Interviewer: The target is a rhodanese-like domain-containing protein from Heliorestis: MDLQFFMTVSGTLVIVYIALRYYMGWDLPTITNEQASPLLKGKGSAIILDIRSKEEYKAQRAKNAINIPVKELPQRIEELRKYEDKLIIVMDQKGLGSKKVVRTLIKKDFPYVASFHHGFYA

The starting nanobody is: QVQLVESGGGLVQPGGRLRLSCAASGFIFSLYSMQWYRQSPGTERELVAAINPYGNRTDYGDSVKGRFTISRDNAKTTVYLEMNSLKPEDTATYYCSARSPGRRYWGRGTQVTVSS

This is the structural model for those sequences.
């Protein structure tokens, strides 16, 4: 067996794994619906940020969720500052788009941000 | 049930080093900021170090900056305090704390004594 070939393949697999973890957001905090439910009740310690289109939000939405479509978020992110003392739970249809938004909020120094583990309809 | 269990305390000579650990369970660790506090008899509990849920922001009390390092391992649900160049004034009970919006948990503490 060629040792250099083995080490090259192993190194490539590690790099692919690291890239996949970052793309899939495996390093980012997530929360399940069961874990989120008690945090959302009343004037609770969490809010839901729905990043779907305005049309999707109007058609079906979680109770008391706020909507900022992902395309509008760069211009509207400061609207979220009034919630920076709460857990902001980012919601998308399938959960993949929410990971990018979670990264953005973390970069903007929001202290408590997560996404739903499987998205709203998962 | 929520548990925060500190370990790694003990007796050490001045200039020594210790590493405290705080093992957490019963809550979603990755959603909590973590802190170390300390308290000597007759004094108020004071913040030693804090780390945000993501591990990319830390804060330190002035008397420990440059000597102590807080870190966390979210996969192991554990927060650490690396204490270097220990001084007699670092003698205290050290407490682990976890905080999220609307919630705070405390550990039982571990004793650190710095003495000849």
């Amino acid at each position: 067996m060629d040792l250099q070939f083995f080490m090259t393949v192993s190194g490539t697999l590690v790099i692919v794994y690291i890239a996949l973890r970052y793309y899939m957001g495996w390093d980012l905090p997530t929360i399940t619906n069961e874990q989120a439910s008690p945090l959302l009740k009343g004037k609770g310690s969490a809010i839901i940020l729905d990043i779907r289109s305005k049309e999707e939000y109007k058609a079906q939405r979680a109770k008391n969720a706020i909507n900022i479509p992902v395309k509008e978020l760069p211009q509207r992110i400061e609207e979220l500052r009034k919630y920076e003392d709460k857990l902001i739970i980012v919601m998308d249809q399938k959960g993949l788009g929410s990971k990018k938004v979670v990264r953005t909020l973390i970069k903007k120094d929001f202290p408590y941000v997560a996404s739903f583990h499987h998205g709203f309809y998962a | 049930q929520v548990q925060l269990v500190e370990s790694g305390g003990g007796l050490v000579q001045p200039g020594g080093r210790l590493r405290l650990s705080c093992a957490a369970s019963g809550f979603i660790f990755s959603l909590y900021s973590m802190q170390w506090y300390r308290q000597s008899p007759g004094t108020e509990r004071e913040l030693v170090a804090a780390i945000n849920p993501y591990g990319n922001r830390t804060d330190y009390g002035d008397s420990v900056k440059g000597r102590f390092t807080i870190s966390r391992d979210n996969a192991k649900t554990t927060v650490y305090l690396e204490m270097n160049s220990l001084k007699p004034e670092d003698t205290a009970t050290y407490y682990c704390s976890a905080r999220s919006p609307g919630r705070r948990y405390w550990g039982r503490g571990t004793q650190v004594t710095v003495s000849s």

Designer: All structures and outcomes here are computed predictions, not experimental measurements.

Interviewer: With each chain numbered sequentially, the first round makes L31V and G102T in the binder. L31 in CDR1 rests against target I31 and L87, while G102 in CDR3 grazes target S45. Is this predicted to strengthen or weaken binding?

Designer: To weaken it, so the starting nanobody remains the parent sequence. No reliable binding arrangement emerges, but valine may be too short for that hydrophobic patch.

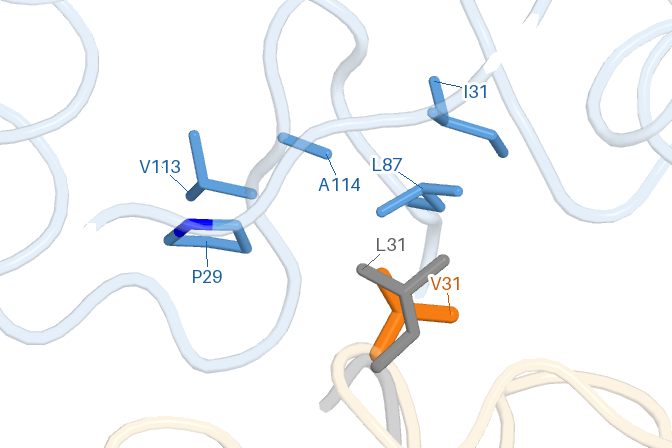
L31V is shown near target P29, I31 and L87, with the old side chain gray, the new one orange and target residues blue. Each close-up shows one of several predicted models, with close polar atoms joined by dashes; a bond that most other predictions lack is treated as absent in the text.

Interviewer: Next come I28V, L31I and Y54R. Binder I28 touches target I31 and Q35, near L31's patch. Y54 in CDR2 lies against target P29, I106 and P111 and hydrogen-bonds to the backbone of P111 and V113. Does the fit improve?

Designer: No, predicted binding worsens. The new contacts are uncertain, though arginine may bring an unwelcome charge to a largely nonpolar surface.

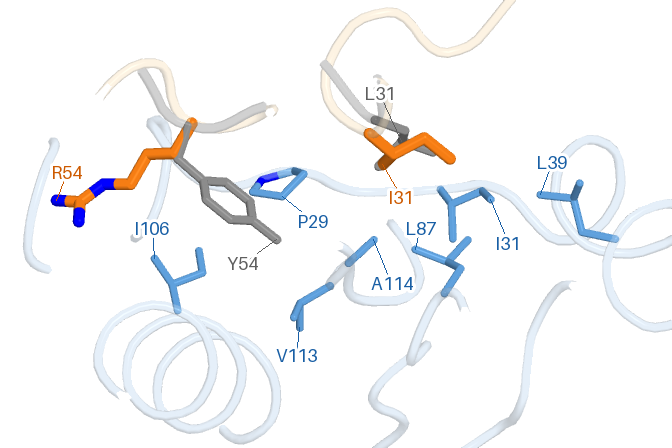
L31I and Y54R are shown with target P29, I31, L87 and I106.

Interviewer: I28W and Y54A change the residues facing target Q35 and I106, respectively. Is modelled binding tighter or looser than the parent sequence's?

Designer: Far looser, with no dependable placement. Alanine may leave too little to pack with, or tryptophan may crowd its neighbors.

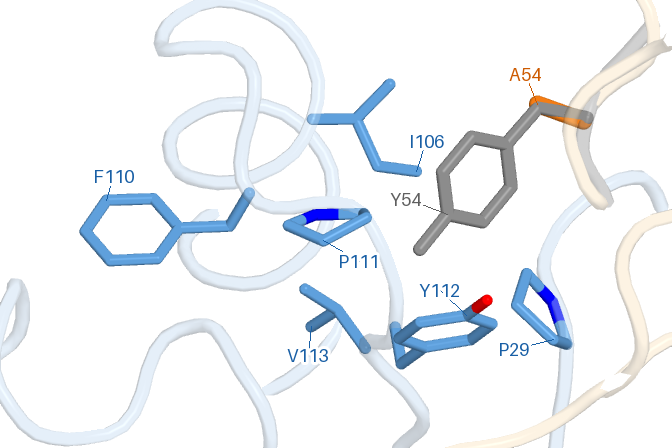
Y54A is overlaid on the parent's pose near target P29, I106 and P111.

Interviewer: R57V replaces a CDR2 arginine that forms a salt bridge with target D109, and G102E replaces the glycine by target S45. Does predicted binding strengthen or weaken?

Designer: It weakens greatly. The geometry is unresolved, but valine cannot keep the salt bridge, a plausible cost alongside any from the added glutamate.

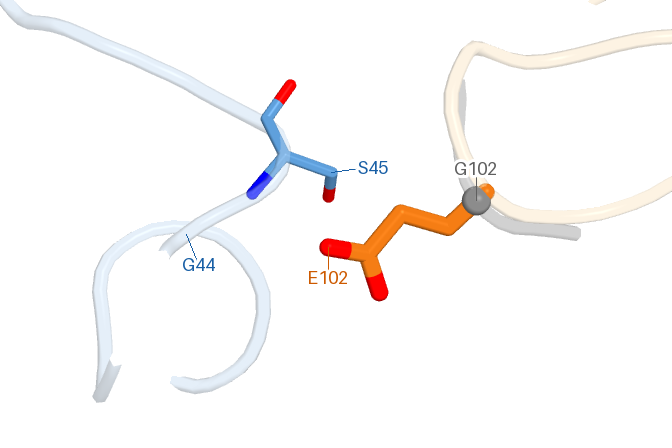
G102E is shown beside target G44 and S45.

Interviewer: What about S33I with S100R? Binder S33 in CDR1 hydrogen-bonds to target Y112, which S100 in CDR3 only brushes. Is the interface more complementary?

Designer: No, binding is predicted to worsen, and the pose is uncertain. Isoleucine lacks serine's hydroxyl, and either larger side chain might crowd the target tyrosine.

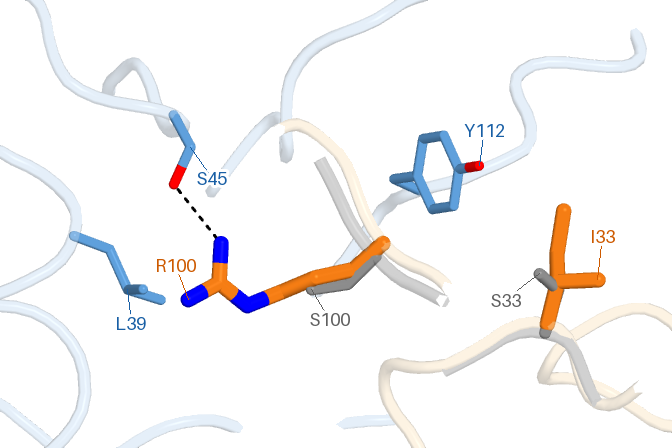
S100R and S33I are shown with target L39, S45 and Y112.

Interviewer: Y54L changes the tyrosine lying on target P29, I106 and P111, and R103F changes a CDR3 residue that skims target L39. Tighter or looser?

Designer: Much looser in the prediction. Leucine keeps the site hydrophobic, and without a trustworthy pose the contacts don't explain the loss.

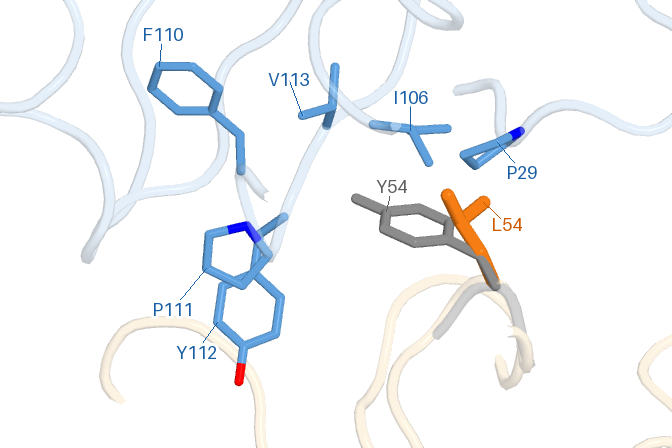
Y54L is overlaid on the parent's pose beside target P29, I106 and P111.

Interviewer: In S30R with R99K, both old residues are marginal: S30 in CDR1 grazes target P29, and R99 in CDR3 grazes target Y112. Is binding expected to strengthen or weaken?

Designer: Neither; predicted binding stays about the same, and the parent sequence stays. Binder R30 gains a hydrogen bond to the backbone of target T30, while K99 remains marginal. The bond may only repay the cost of displacing water.

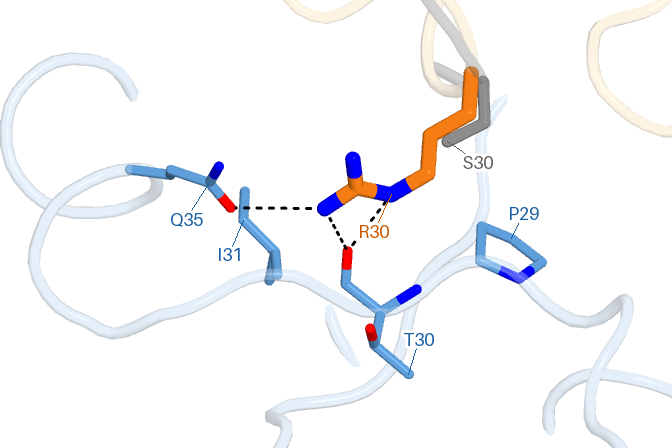
S30R is shown with target P29, T30, I31 and Q35.

Interviewer: This round combines I28Q, S30N and R99K. Binder I28 sits against target I31 and Q35, while the other two lightly touch target P29 and Y112. Does complementarity improve?

Designer: Yes, predicted binding improves, and all three enter the parent sequence. Binder Q28 hydrogen-bonds to target Q35 and the T30 backbone, and binder N30 settles against target P29. Elsewhere, binder S33 gains packing with target Y112, and binder P101 with target L87. Glutamine's amide may suit this partly polar edge, though its contribution isn't isolated.

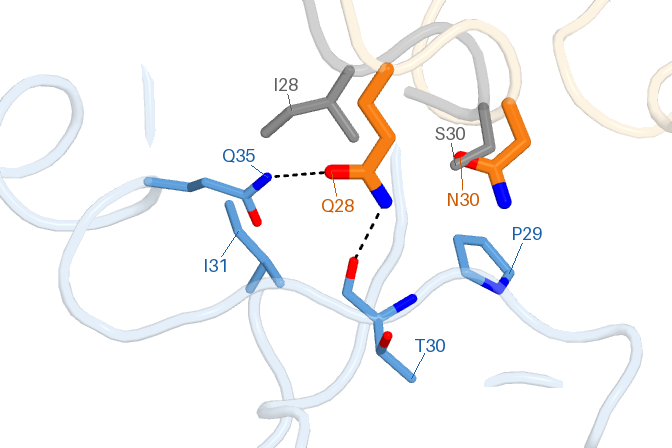
I28Q and S30N are shown with target P29, T30, I31 and Q35.

Interviewer: Now S33N, R57H and G102F. The old residues respectively bond to and lean on target Y112, pair with target D109, and brush target S45. Does the variant bind more tightly or more loosely?

Designer: Far more loosely, as modelled, with no clear docking position. Histidine is shorter than arginine and mostly neutral, so the salt bridge is probably lost. The other substitutions may add crowding.

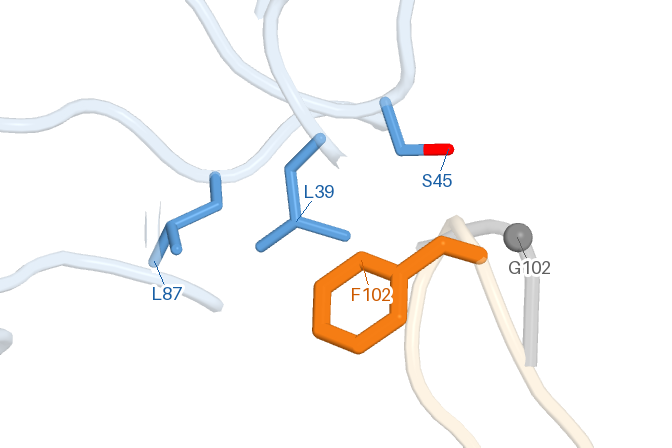
G102F is overlaid on the parent's pose near target L39, S45 and L87.

Interviewer: P53Q and P101V replace two binder prolines. P53 in CDR2 contacts target P111 and Y112; P101 in CDR3 nestles among target S45, D85, K86, L87 and Y112. Stronger or weaker?

Designer: Predicted to be much weaker. New contacts can't be assigned, but the compact ring at 101 may both fit its site and hold the loop in shape.

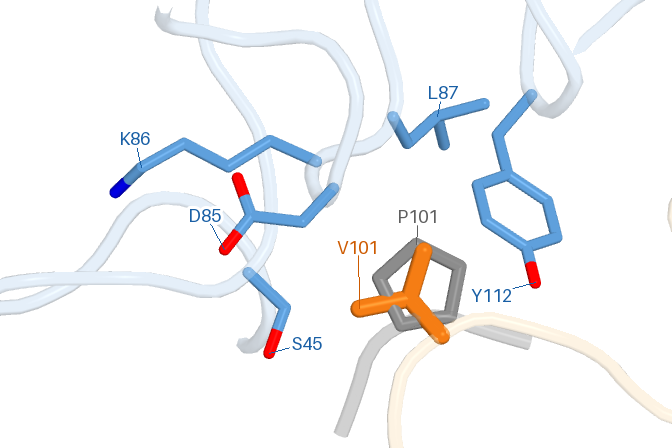
P101V is shown among target S45, D85, K86, L87 and Y112.

Interviewer: L31M changes a leucine now resting on target P29, and R57H again changes the partner of target D109. Do the surfaces match better?

Designer: No, computed binding worsens sharply, and the arrangement is uncertain. A lost salt bridge is again a suspect, although flexible methionine could also contribute.

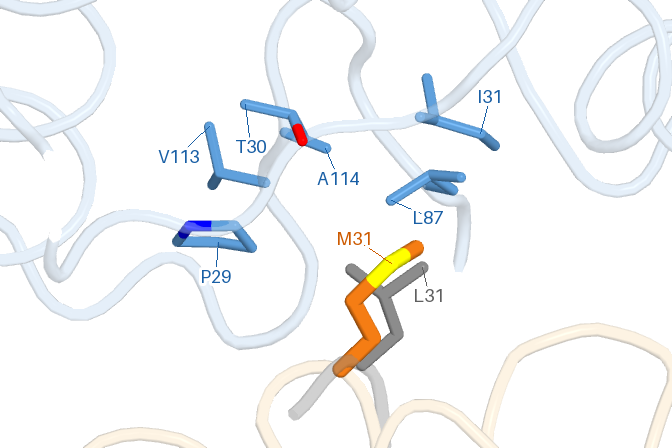
L31M is shown with target P29, I31 and L87.

Interviewer: Next are P53M and N56T, both in CDR2. The proline lies against target P111 and Y112, and the asparagine hardly reaches target I106. Tighter or looser?

Designer: Tighter, by prediction, and both join the parent sequence. Binder M53 contacts target P29 and Y112, while T56 has no lasting contact. Binder Y54 adds hydrogen bonds to the backbone of target F110 and Y112, though binder N30 and L31 lose their packing against target P29. Methionine's reach, or a freer backbone, may let the loop settle differently.

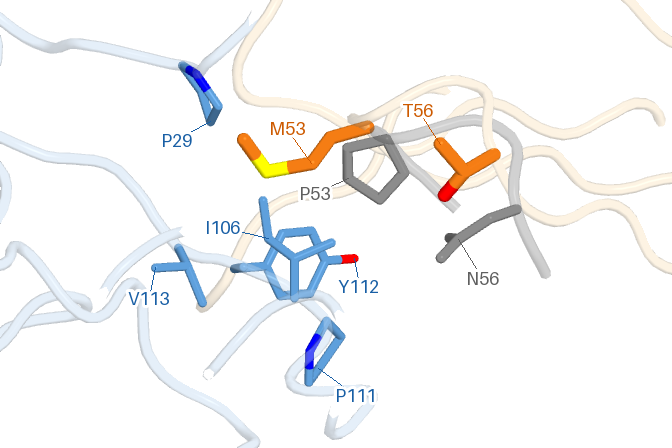
P53M and N56T are shown with target P29, I106, P111 and Y112.

Interviewer: Consider Y54W with R57Y. Binder Y54 keeps its packing and now bonds along the target backbone from F110 to V113; binder R57 still pairs with target D109. Does binding strengthen or weaken?

Designer: It is predicted to weaken greatly, with no convincing pose. Tyrosine at 57 supplies no positive charge, and tryptophan may be too bulky at 54.

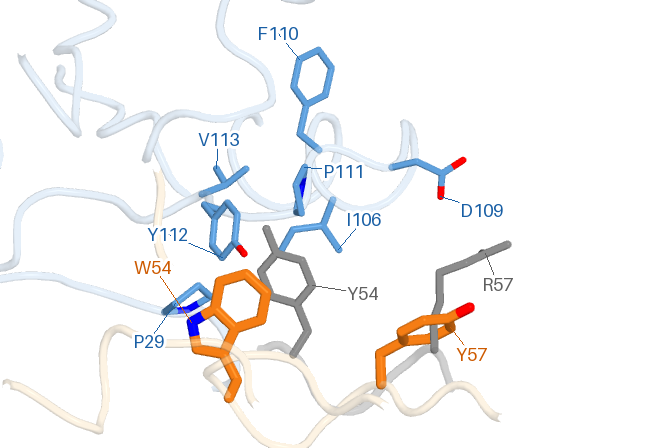
Y54W and R57Y are shown with target P29, I106, D109 and P111.

Interviewer: Then L31Y and Y54N. The leucine now touches target I31, and the tyrosine covers target P29, I106 and P111. Is the fit any better?

Designer: No, predicted binding is far worse. The placement is unclear, but both substitutions put more polar groups against nonpolar surfaces, which may be costly.

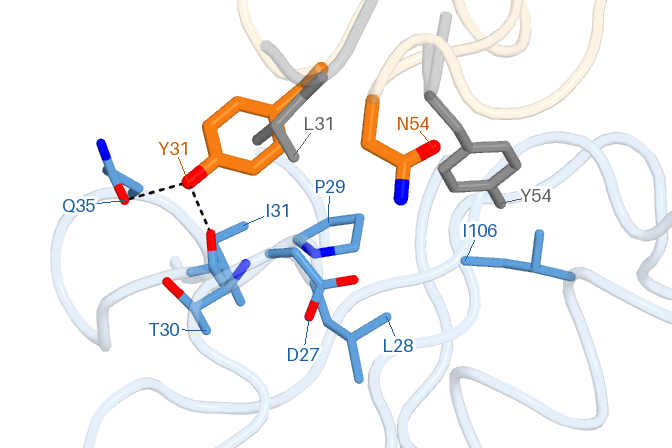
Y54N and L31Y are shown with target P29, I31, Q35 and I106.

Interviewer: Q28A and S33L alter CDR1 residues that both pack and hydrogen-bond, Q28 with target Q35 and S33 with target Y112. Is the expected hold tighter or looser?

Designer: Much looser, in the model. Binder A28 and L33 make only glancing contact with those partners. Losing the hydrogen bonds and close packing probably explains it, though the blame can't be divided.

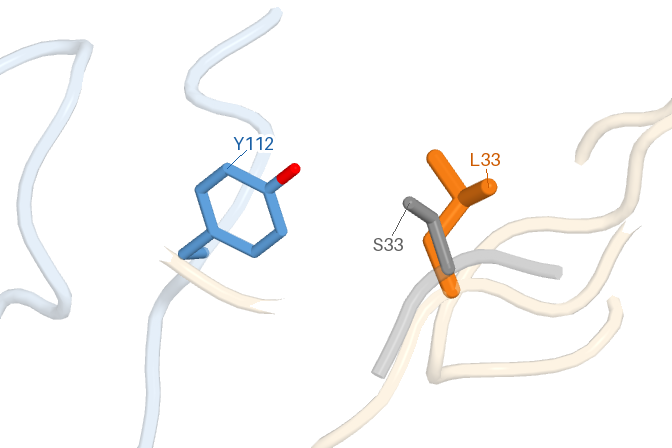
S33L is shown beside target Y112.

Interviewer: S33G, Y54F and P101F come together. Binder S33 bonds to target Y112, and Y54 to the target backbone. Binder P101 occupies its site by target L87 and Y112, with a backbone hydrogen bond to target S45. Stronger or weaker?

Designer: Predicted binding is far weaker, and no pose is reliable. Two hydroxyls disappear, and phenylalanine may overfill the proline's site, but these effects aren't separable.

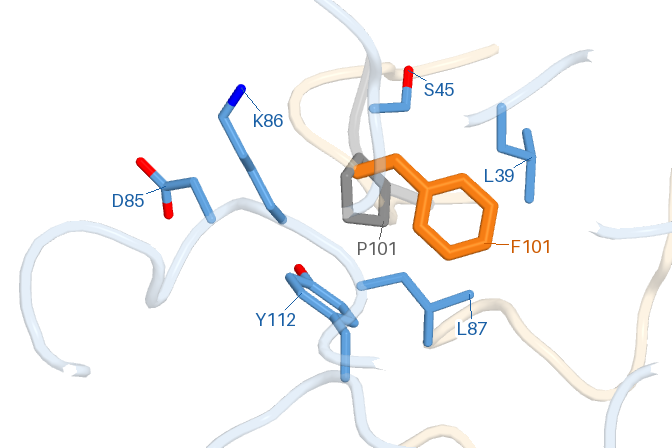
P101F is shown among target S45, D85, K86, L87 and Y112.

Interviewer: What of Y54V with R103S? The tyrosine contacts target P29, I106 and P111 and bonds to the backbone from F110 to V113; the arginine skims target L39. Does complementarity improve?

Designer: Yes, predicted binding improves, and both enter the parent sequence. Binder V54 keeps contact with target P29 and I106 without the hydrogen bonds, and S103 has no stable contact. The contacts alone don't explain the gain. Compact hydrophobic packing may suffice at 54, or the benefit may come from 103.

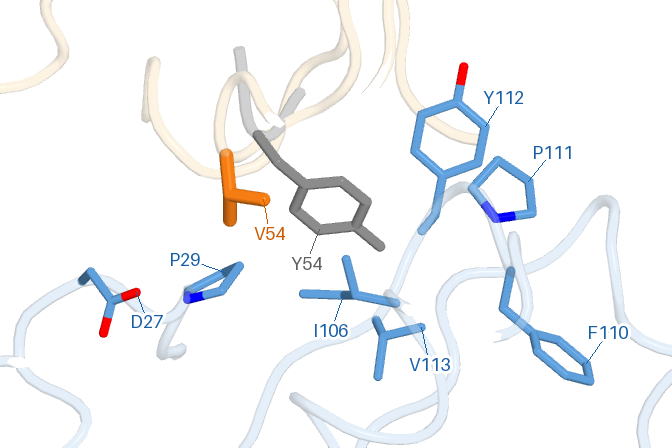
Y54V is shown with target P29, I106 and P111.

Interviewer: R57K changes the salt-bridge partner of target D109, and P101R changes the proline among target S45, D85, K86, L87 and Y112. Tighter or looser?

Designer: Far looser, as predicted, so neither is kept. The contacts are uncertain. Lysine retains the charge but may lack the reach, while arginine may not fit the proline's site.

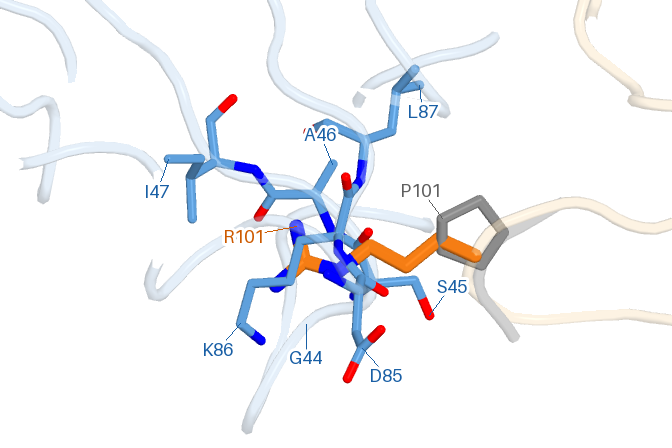
P101R is overlaid on the parent's pose near target S45, D85, K86 and L87.

Interviewer: Which design comes out best overall?

Designer: The one carrying I28Q, S30N, P53M, Y54V, N56T, R99K and R103S: QVQLVESGGGLVQPGGRLRLSCAASGFQFNLYSMQWYRQSPGTERELVAAINMVGTRTDYGDSVKGRFTISRDNAKTTVYLEMNSLKPEDTATYYCSAKSPGSRYWGRGTQVTVSS

It is predicted to bind far better than the starting nanobody, with moderate confidence in its modelled interface.

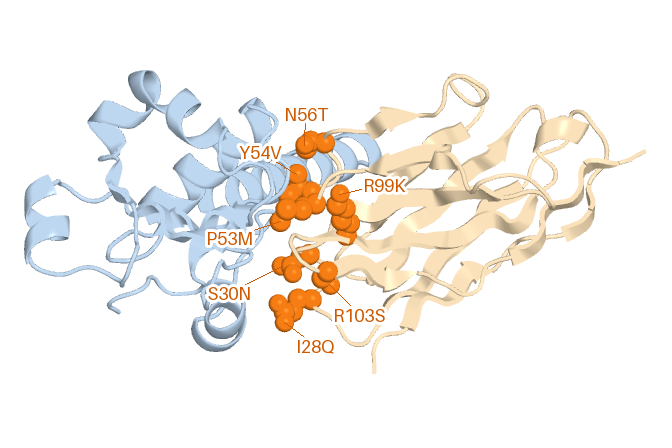
The whole final complex is shown with the target pale blue, the binder pale orange and side chains that differ from the start as orange spheres.

Interviewer: What does this target want from a binder?

Designer: The predictions favor moderately sized hydrophobic side chains: binder L31 against target I31, M53 against target P29 and Y112, and V54 against target P29 and I106. They also favor a small hydroxyl at 33 for target Y112, arginine at 57 for target D109, and proline at 101 among target S45, D85, K86, L87 and Y112. Glutamine at 28 accompanies a gain, although it isn't among the final design's main contacts.

They disfavor replacing binder L31, S33, R57 or P101, or enlarging G102. At 54, valine is the only replacement tried that appears in an improved design; even leucine and phenylalanine appear in much poorer ones. Every round changes several residues at once, so each of these preferences is an inference from combinations.